# Reading a nanobody interface with the pilus assembly protein CpaE

The starting design is a 124-residue nanobody that sits against a patch of helices and strands on its target, the pilus assembly protein CpaE from Micrococcales.

Target sequence: MISWDLALALREAGVRWHPASGDRFRLLGVGPEGDVFTVSDMTIEPHEFDTGVVLGFNGTTEWALDSVALEDALWHPLESQLRALLGGTFRWLQRFVEDDDHPAYLVEIELAGRKVSFRGHDPADAYGEALLHLVMASSGPDSGREVAT

Starting nanobody: EVQLVESGGGLVQPGGSLRLSCAASRFSISRHMGYWVRQAPGKGLEWVSEIKQDGSDTKYPDSVKGRFTISRDNAKNTLYLQMNSLRPEDTAVYYCAARSANKVTDDPLDYEYRGQGTLVTVSS

In silico complex, binder last:
């Protein structure tokens, strides 16, 4: 599962969550030690109010019992969701074993004709790092980055 | 806009010290490897220091080892280079640079961000 810090970095970079059944999230107020929740077929639905979006449970938005404001939830996107957000930039995922027998994963994307790869110990982290790079590269005119030859 | 800005360069006598600073803006440097590189007049870029994103490991070439110390303050979004026992051959434009800690590349000079540089002159 994607790490808390990377999920938070994606949110801060402007990746928006549109809740759907099967999606996973944690509560921002509890932090990284909190439980992971899943949006389920129990009719957990977003509801829009003047003050924001609220997650309703079984069609109720009673604030004291069964609702969470969308702003208070941190989305933990799945590998397939992260890969879909990479879209046409995605090239491949590779698994390999590091020197200490721990598995590691590389995700390669292509941006403006350049191939770049990102490493993670979990596939979701490798996808998430690639997505963070993509989002950060898209939000600035030029990063001030120079490649010395 | 995303940028790195160096400061602290200037004229110093041989044997002197300087502390360079590098402020990052519009991105968190805490997710990046930090670097200092330099370019002496008429020379190519020379790597002079590296620091992991959490500050847990640092590396230096033999030309500066024991004299230069890279550090970082992630809460202030800043890299530093303490330069001691400066020599005339340390005269160069000094650049800070950053690369995502998890980015994999075969180009050792492919930094995602590099500043404009600050001139250090070591001269009597």
């Amino acid at each position: 599962m994607i790490s808390w810090d990377l999920a938070l970095a994606l949110r801060e970079a402007g990746v928006r969550w549109h809740p759907a059944s099967g999606d996973r999230f944690r509560l921002l107020g509890v932090g990284p030690e909190g439980d992971v929740f899943t949006v389920s077929d129990m009719t957990i639905e977003p509801h829009e109010f003047d003050t924001g979006v609220v997650l309703g449970f079984n069609g109720t938005t009673e604030w004291a019992l069964d609702s969470v404001a969308l702003e208070d939830a941190l989305w933990h996107p799945l590998e397939s969701q992260l890969r879909a957000l990479l879209g046409g930039t995605f090239r491949w995922l590779q698994r390999f074993v590091e020197d200490d027998d721990h598995p590691a994963y590389l995700v390669e994307i292509e941006l403006a004709g350049r191939k770049v790869s990102f490493r993670g110990h979990d596939p979701a982290d490798a996808y998430g790092e690639a997505l963070l790079h993509l989002v950060m590269a898209s939000s600035g005119p030029d990063s001030g980055r120079e490649v010395a030859t | 806009e995303v940028q790195l800005v160096e400061s602290g360069g200037g004229l110093v006598q041989p044997g002197g010290s300087l502390r360079l600073s590098c402020a990052a803006s519009r991105f968190s440097i805490s997710r990046h490897m930090g670097y200092w590189v330099r370019q002496a007049p008429g020379k190519g870029l020379e790597w002079v220091s590296e620091i992991k994103q959490d500050g847990s490991d640092t590396k230096y070439p033999d030309s500066v080892k024991g004299r230069f110390t890279i550090s970082r303050d992630n809460a202030k979004n800043t890299l530093y280079l303490q330069m001691n026992s400066l020599r005339p051959e340390d005269t160069a434009v000094y650049y800070c640079a950053a690369r995502s800690a998890n980015k994999v590349t075969d180009d050792p000079l492919d930094y995602e961000y590099r500043g404009q540089g600050t001139l250090v002159t070591v001269s009597s």

Every structure and outcome here is a computed prediction, untested by experiment. Residues are numbered sequentially along each chain, without an antibody numbering scheme.

The nanobody's CDR3 loop supplies most of the contacts. Its Asn102 and Val104 form backbone-to-backbone hydrogen bonds with Arg119 and Ser117, respectively, in a target strand. Asn102 also hydrogen-bonds to the target's helical Glu129, and Val104 rests on target Leu106. Between them, Lys103 lies across target Val116 and Phe118. Salt bridges join binder Asp110 to target Arg114, and binder Arg31, in CDR1, to target Glu129. Each candidate is built on and compared with the current lead, initially this design.

## 1. Asn102 to Gly and Tyr111 to Leu

This pair is predicted to be very harmful. Asn102 engages target Arg119 and Glu129 in the current lead, while Tyr111 has no consistent partner; the candidate cannot be placed reliably on CpaE. Glycine removes a side chain and may loosen the loop, but either mutation could be responsible.

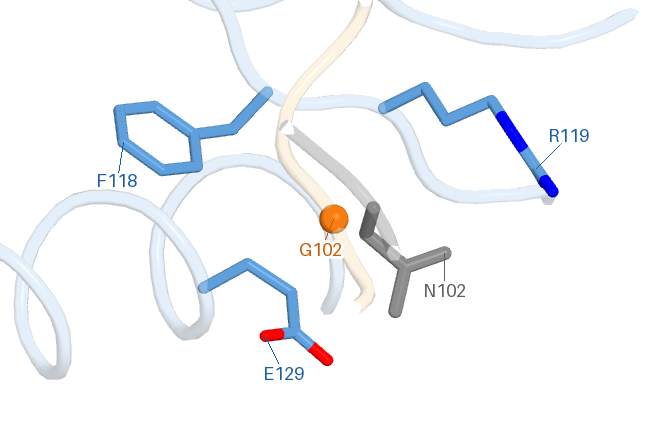
Asn102 to Gly, with the old side chain in gray, the new residue in orange and target Phe118, Arg119 and Glu129 in blue. Dashes in these pictures mark polar contacts in a single prediction; the discussion ignores those that don't recur across predictions.

## 2. Arg31 to Trp and Tyr111 to Gln

The prediction for these mutations is strongly harmful. No dependable binding arrangement emerges. Neutral, bulky tryptophan cannot reproduce the salt bridge from Arg31 to target Glu129, a plausible cause, although the change at binder position 111 may contribute.

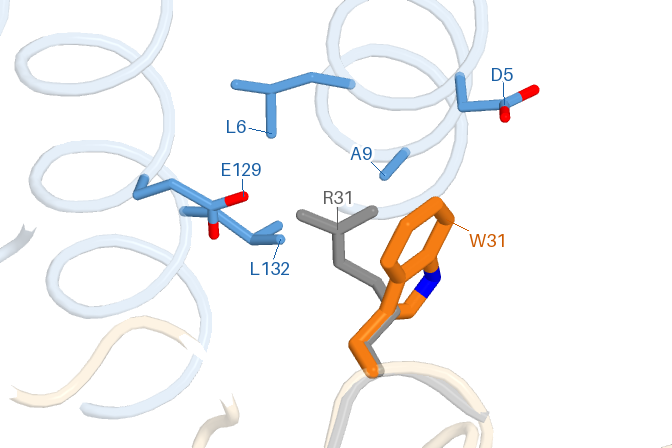
Arg31 to Trp, overlaid on the earlier design's pose, near target Leu6, Ala9, Glu129 and Leu132.

## 3. Leu109 to Met and Asp110 to Tyr

Together these are predicted to do substantial harm. Leu109 has no lasting contact to lose, whereas Asp110 pairs with target Arg114. With both replaced, the nanobody's placement becomes uncertain. Losing the negative charge is the likelier explanation, though the pair does not isolate it.

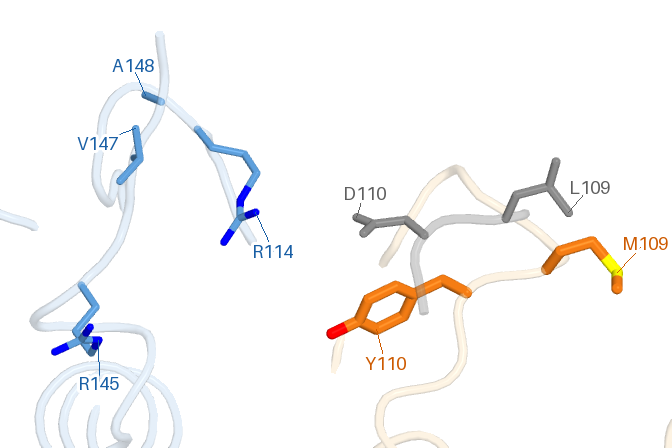
Asp110 to Tyr and Leu109 to Met, with target Arg114, Arg145, Val147 and Ala148.

## 4. Tyr111 to Asn

This mutation is predicted to be harmless but no improvement, so the current lead stays. Neither residue holds a regular contact with CpaE. Elsewhere, binder Asn102 trades its hydrogen bond to target Glu129 for more contact with target Arg119. This tolerance points suspicion toward positions 102 and 31 in candidates 1 and 2, although those carry different replacements at 111.

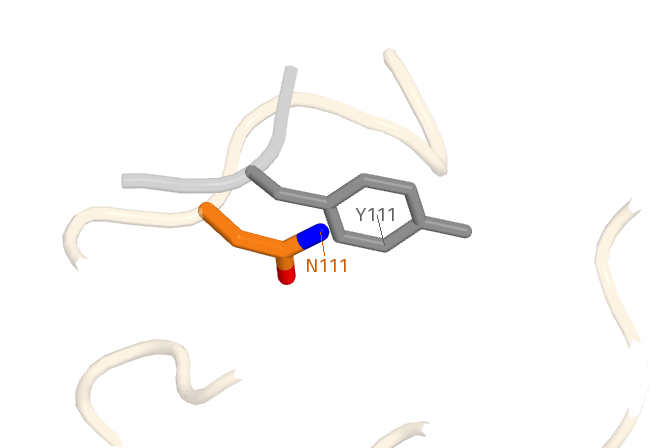
Tyr111 to Asn, with no target residue near enough to draw.

## 5. Glu112 to Asp

Shortening this side chain is predicted to be helpful, and the candidate becomes the current lead. Glutamate only grazes target His133. Aspartate keeps the charge with one less methylene group and also brushes target Gly144, Arg145 and Glu146. Such faint contacts do not explain the gain.

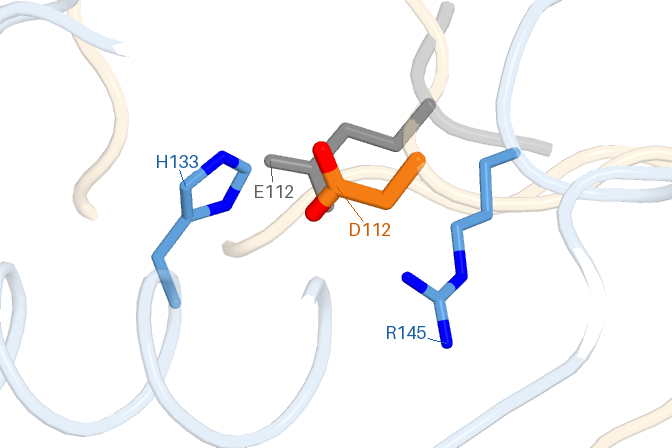
Glu112 to Asp beside target His133 and Arg145.

## 6. Lys103 to Phe

The change is predicted to be severely harmful. Lysine lies against target Val116 and Phe118, but with phenylalanine the nanobody finds no convincing position. A hydrophobic surface might seem to invite a ring, yet this one may better suit a flexible chain whose carbons settle against it while the charged tip stays in water.

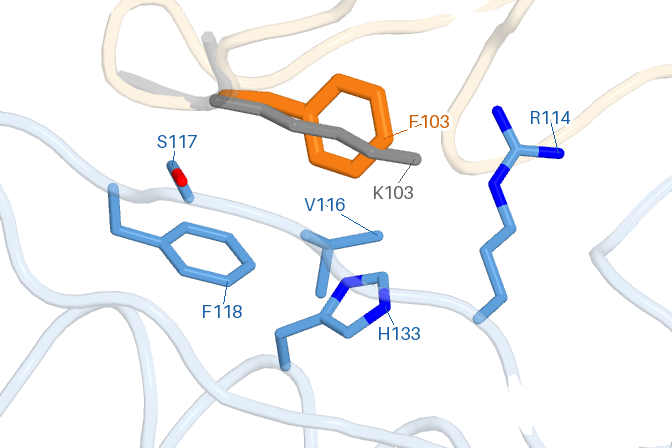
Lys103 to Phe among target Arg114, Val116, Phe118 and His133.

## 7. Asn102 to Lys and Lys103 to Arg

This pair is predicted to be helpful, and both mutations join Asp112 in the current lead. Lys102 retains the backbone bond to target Arg119 and rests against Glu129, without asparagine's hydrogen bond but with a complementary charge. Arg103 still covers target Val116 and Phe118, despite approaching the similarly charged target Arg114.

Elsewhere, binder Phe27 meets target Met136, binder Asp112 settles onto target His133, and binder Tyr111 gains a backbone hydrogen bond to target Arg114, while binder Val104 loses its packing against target Ser117. The broader fit may explain the benefit, which belongs to the two mutations jointly.

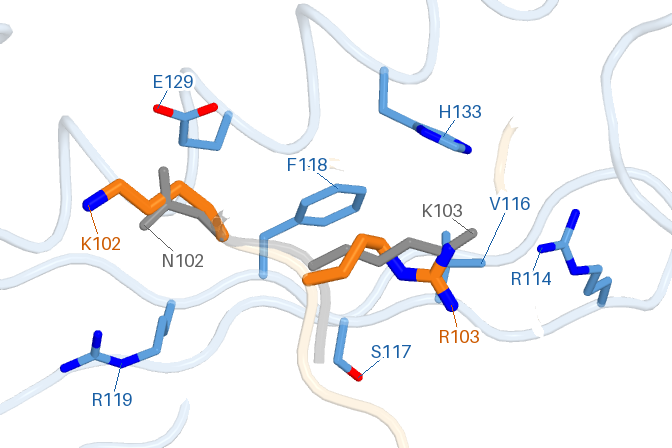
Asn102 to Lys and Lys103 to Arg, with target Arg114, Val116, Phe118, Arg119 and Glu129.

## 8. Leu109 to Tyr

Predicted to be harmless, this mutation makes essentially no difference and is not kept. Neither side chain engages CpaE consistently, though binder Val2 picks up a contact with target Met136. Tolerance of a large ring here strengthens the suspicion that replacing Asp110 is the problem in candidate 3.

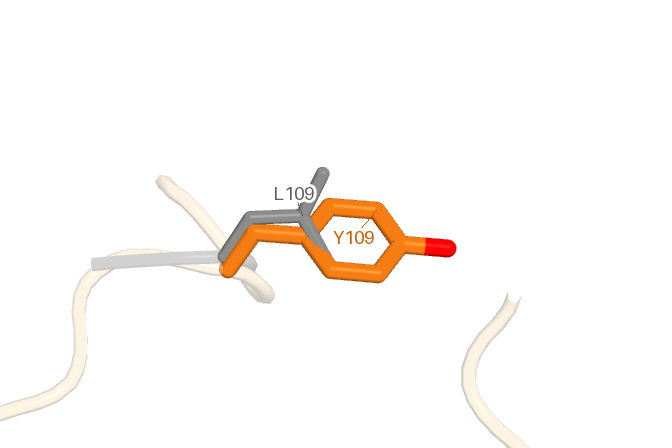
Leu109 to Tyr, with no target residue within drawing distance.

## 9. Met33 to Asp and Tyr113 to Leu

The combination is predicted to be helpful and is carried forward as the current lead. Binder position 33, in CDR1, has no persistent target contact before or after. Tyr113 skims target Met136 and Gly144, and leucine skims Met136 and Ser143. These contacts reveal neither the reason for the gain nor which mutation supplies it.

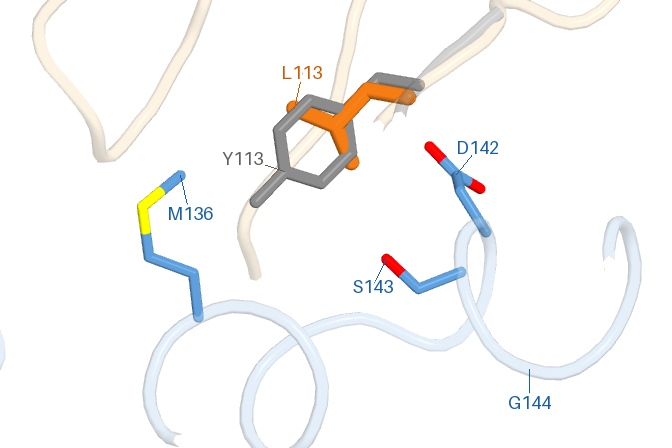
Tyr113 to Leu near target Met136, Asp142, Ser143 and Gly144.

## 10. Asp112 to Gln

This substitution is predicted to be very harmful. Glutamine still leans on target His133, but the nanobody shifts, and its Arg103 no longer sits close to target Arg114. Glutamine is both longer than aspartate and uncharged. Since aspartate also outperforms glutamate, length probably matters, and charge may too.

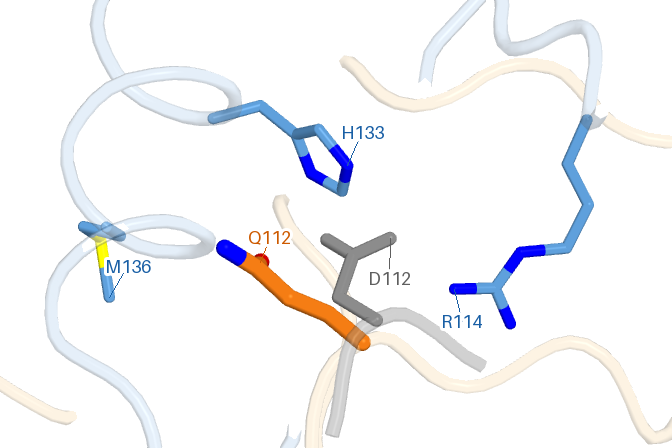
Asp112 to Gln with target Arg114, His133 and Met136.

## 11. Lys102 to Gly

Removing this side chain is predicted to be highly harmful. The backbone bond to target Arg119 survives, but the packing against target Glu129 disappears. The nanobody moves, and its Arg31 leaves target Leu132; a new hydrogen bond from binder Ser100 to Glu129 does not compensate. Backbone pairing alone seems insufficient, perhaps because a side chain here also steadies the loop.

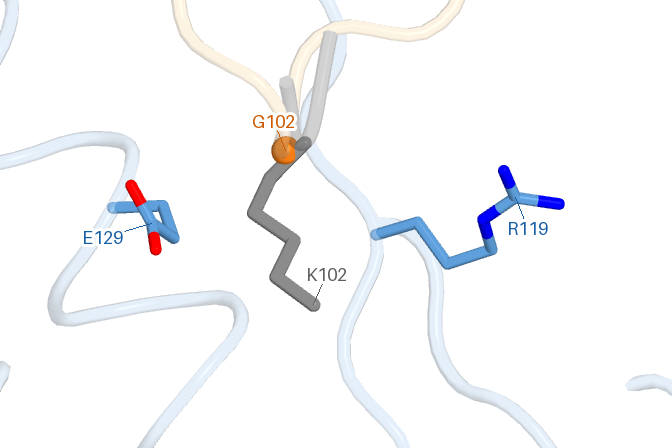
Lys102 to Gly beside target Arg119 and Glu129.

## 12. Arg103 to Lys and Asp110 to Arg

These mutations are predicted to be very harmful together. Lys103 keeps the contacts with target Val116 and Phe118. Arg110 gains a salt bridge to target Asp142, but puts a positive charge against target Arg114, aspartate's former partner. Binder Asp112 also loses target His133. Lysine at 103 is workable in the starting design, so the charge reversal is the stronger suspect, though it is not tested alone.

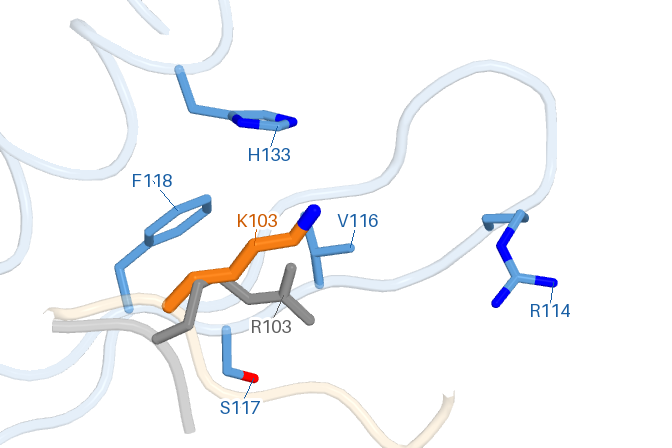
Arg103 to Lys among target Arg114, Val116, Phe118 and His133.

## 13. Ser100 to Thr and Asp112 to Glu

Though chemically conservative, the pair is predicted to be strongly harmful. Ser100 lightly touches target Phe118 and Glu129, and threonine only the latter. Glu112 stays on target His133 and even adds a backbone bond to target Gly144, so the contacts offer little explanation. The result fits a preference for aspartate at 112, but threonine may share the blame.

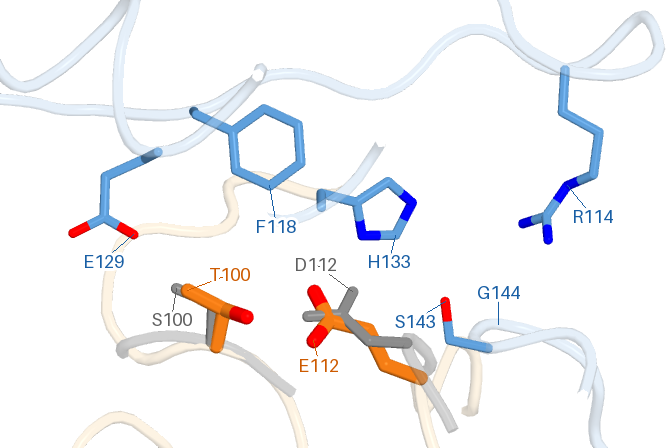
Asp112 to Glu and Ser100 to Thr, with target Phe118, Glu129, His133 and Gly144.

## 14. Ala101 to Val and Arg103 to Tyr

A large harmful effect is predicted for this candidate. Valine loses alanine's slight touch on target Arg119. Tyr103 keeps target Val116 and Phe118 and hydrogen-bonds to target Arg114, which looks attractive locally. However, binder Arg31 loses target Leu132 and binder Asp112 loses target His133. The ring, the branched valine or both may disturb how the loops sit.

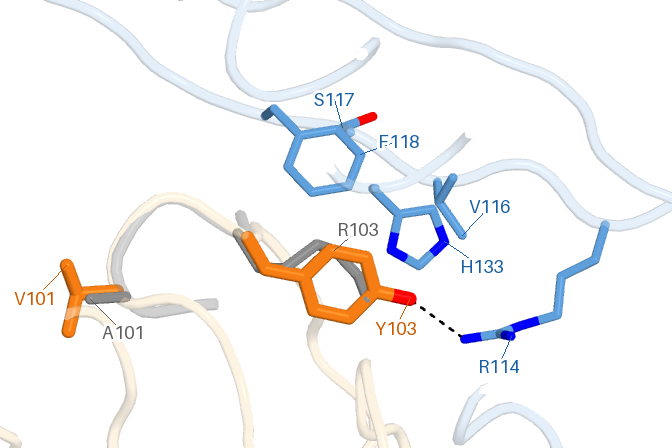
Arg103 to Tyr and Ala101 to Val near target Arg114, Val116, Phe118 and His133.

## 15. Lys102 to Arg and Arg103 to Gln

This pairing is predicted to be severely harmful. Arg102 makes the same contacts as lysine, but Gln103 holds only target Phe118, letting go of Val116. The nanobody repositions, and its Arg31 comes away from target Ala9 and Leu132. Glutamine may be too short to span the patch, although the larger residue at 102 could also matter.

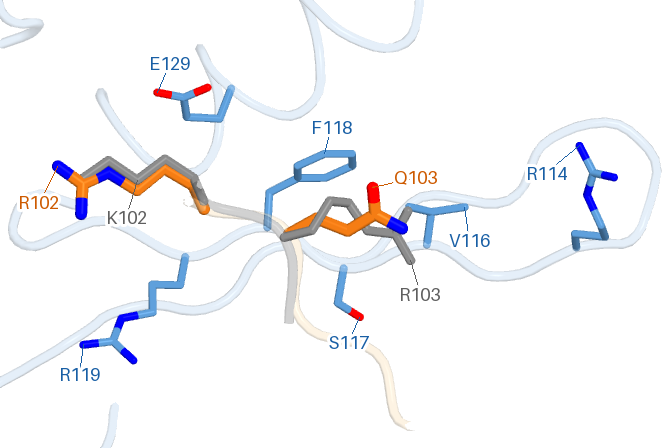
Arg103 to Gln and Lys102 to Arg, with target Val116, Phe118, Arg119 and Glu129.

## 16. Arg103 to Gly

The mutation is predicted to be very harmful. Where arginine stretches over target Val116 and Phe118, glycine scarcely reaches Ser117 and Phe118. Any relief from repulsion by target Arg114 appears to be outweighed by lost packing or added loop flexibility.

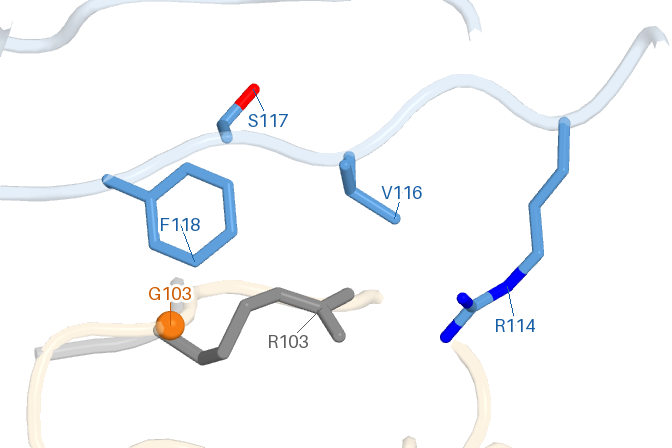
Arg103 to Gly beside target Arg114, Val116, Ser117 and Phe118.

## The best design and what CpaE asks of a binder

Candidate 9 is the best overall and is predicted to be far better than the start. It carries Met33 to Asp, Asn102 to Lys, Lys103 to Arg, Glu112 to Asp and Tyr113 to Leu.

Final nanobody: EVQLVESGGGLVQPGGSLRLSCAASRFSISRHDGYWVRQAPGKGLEWVSEIKQDGSDTKYPDSVKGRFTISRDNAKNTLYLQMNSLRPEDTAVYYCAARSAKRVTDDPLDYDLRGQGTLVTVSS

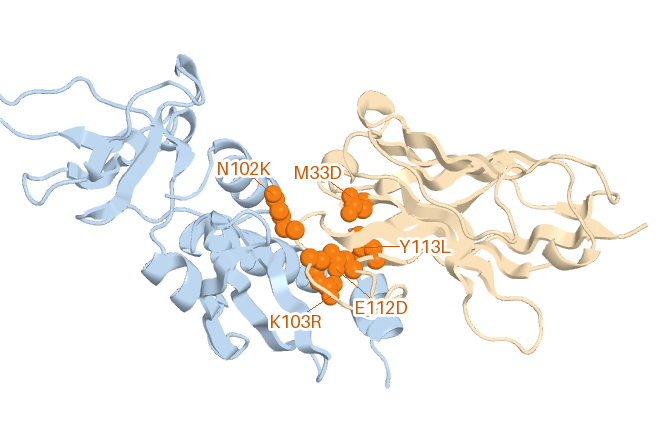
The final complex, with CpaE in pale blue, the nanobody in pale orange and side chains that differ from the start as orange spheres.

The final interface is modelled with confidence. Around the central CDR3 contacts, binder Phe27 and His32 rest on target Met136. The framework also takes part: binder Glu1 touches target Pro141, and the binder's own Arg114 forms a salt bridge with target Glu146.

The predictions favor a CDR3 that pairs its backbone with the target strand at Ser117 and Arg119, with binder Val104 against target Leu106. They favor a side chain at 102 that reaches target Glu129, as lysine does, and a long, flexible, positive residue at 103 across target Val116 and Phe118. At 112, next to target His133, short, acidic aspartate does best. Keeping binder Arg31 opposite target Glu129 and binder Asp110 opposite target Arg114 also appears favored, though that evidence comes from paired mutations. Binder positions 109 and 111 each tolerate the one replacement tried alone.

The predictions argue against glycine at 102 or 103, phenylalanine at 103 and the longer glutamate or glutamine at 112. Less directly, they also disfavor tyrosine or glutamine at 103 and giving up the charge at 31 or 110.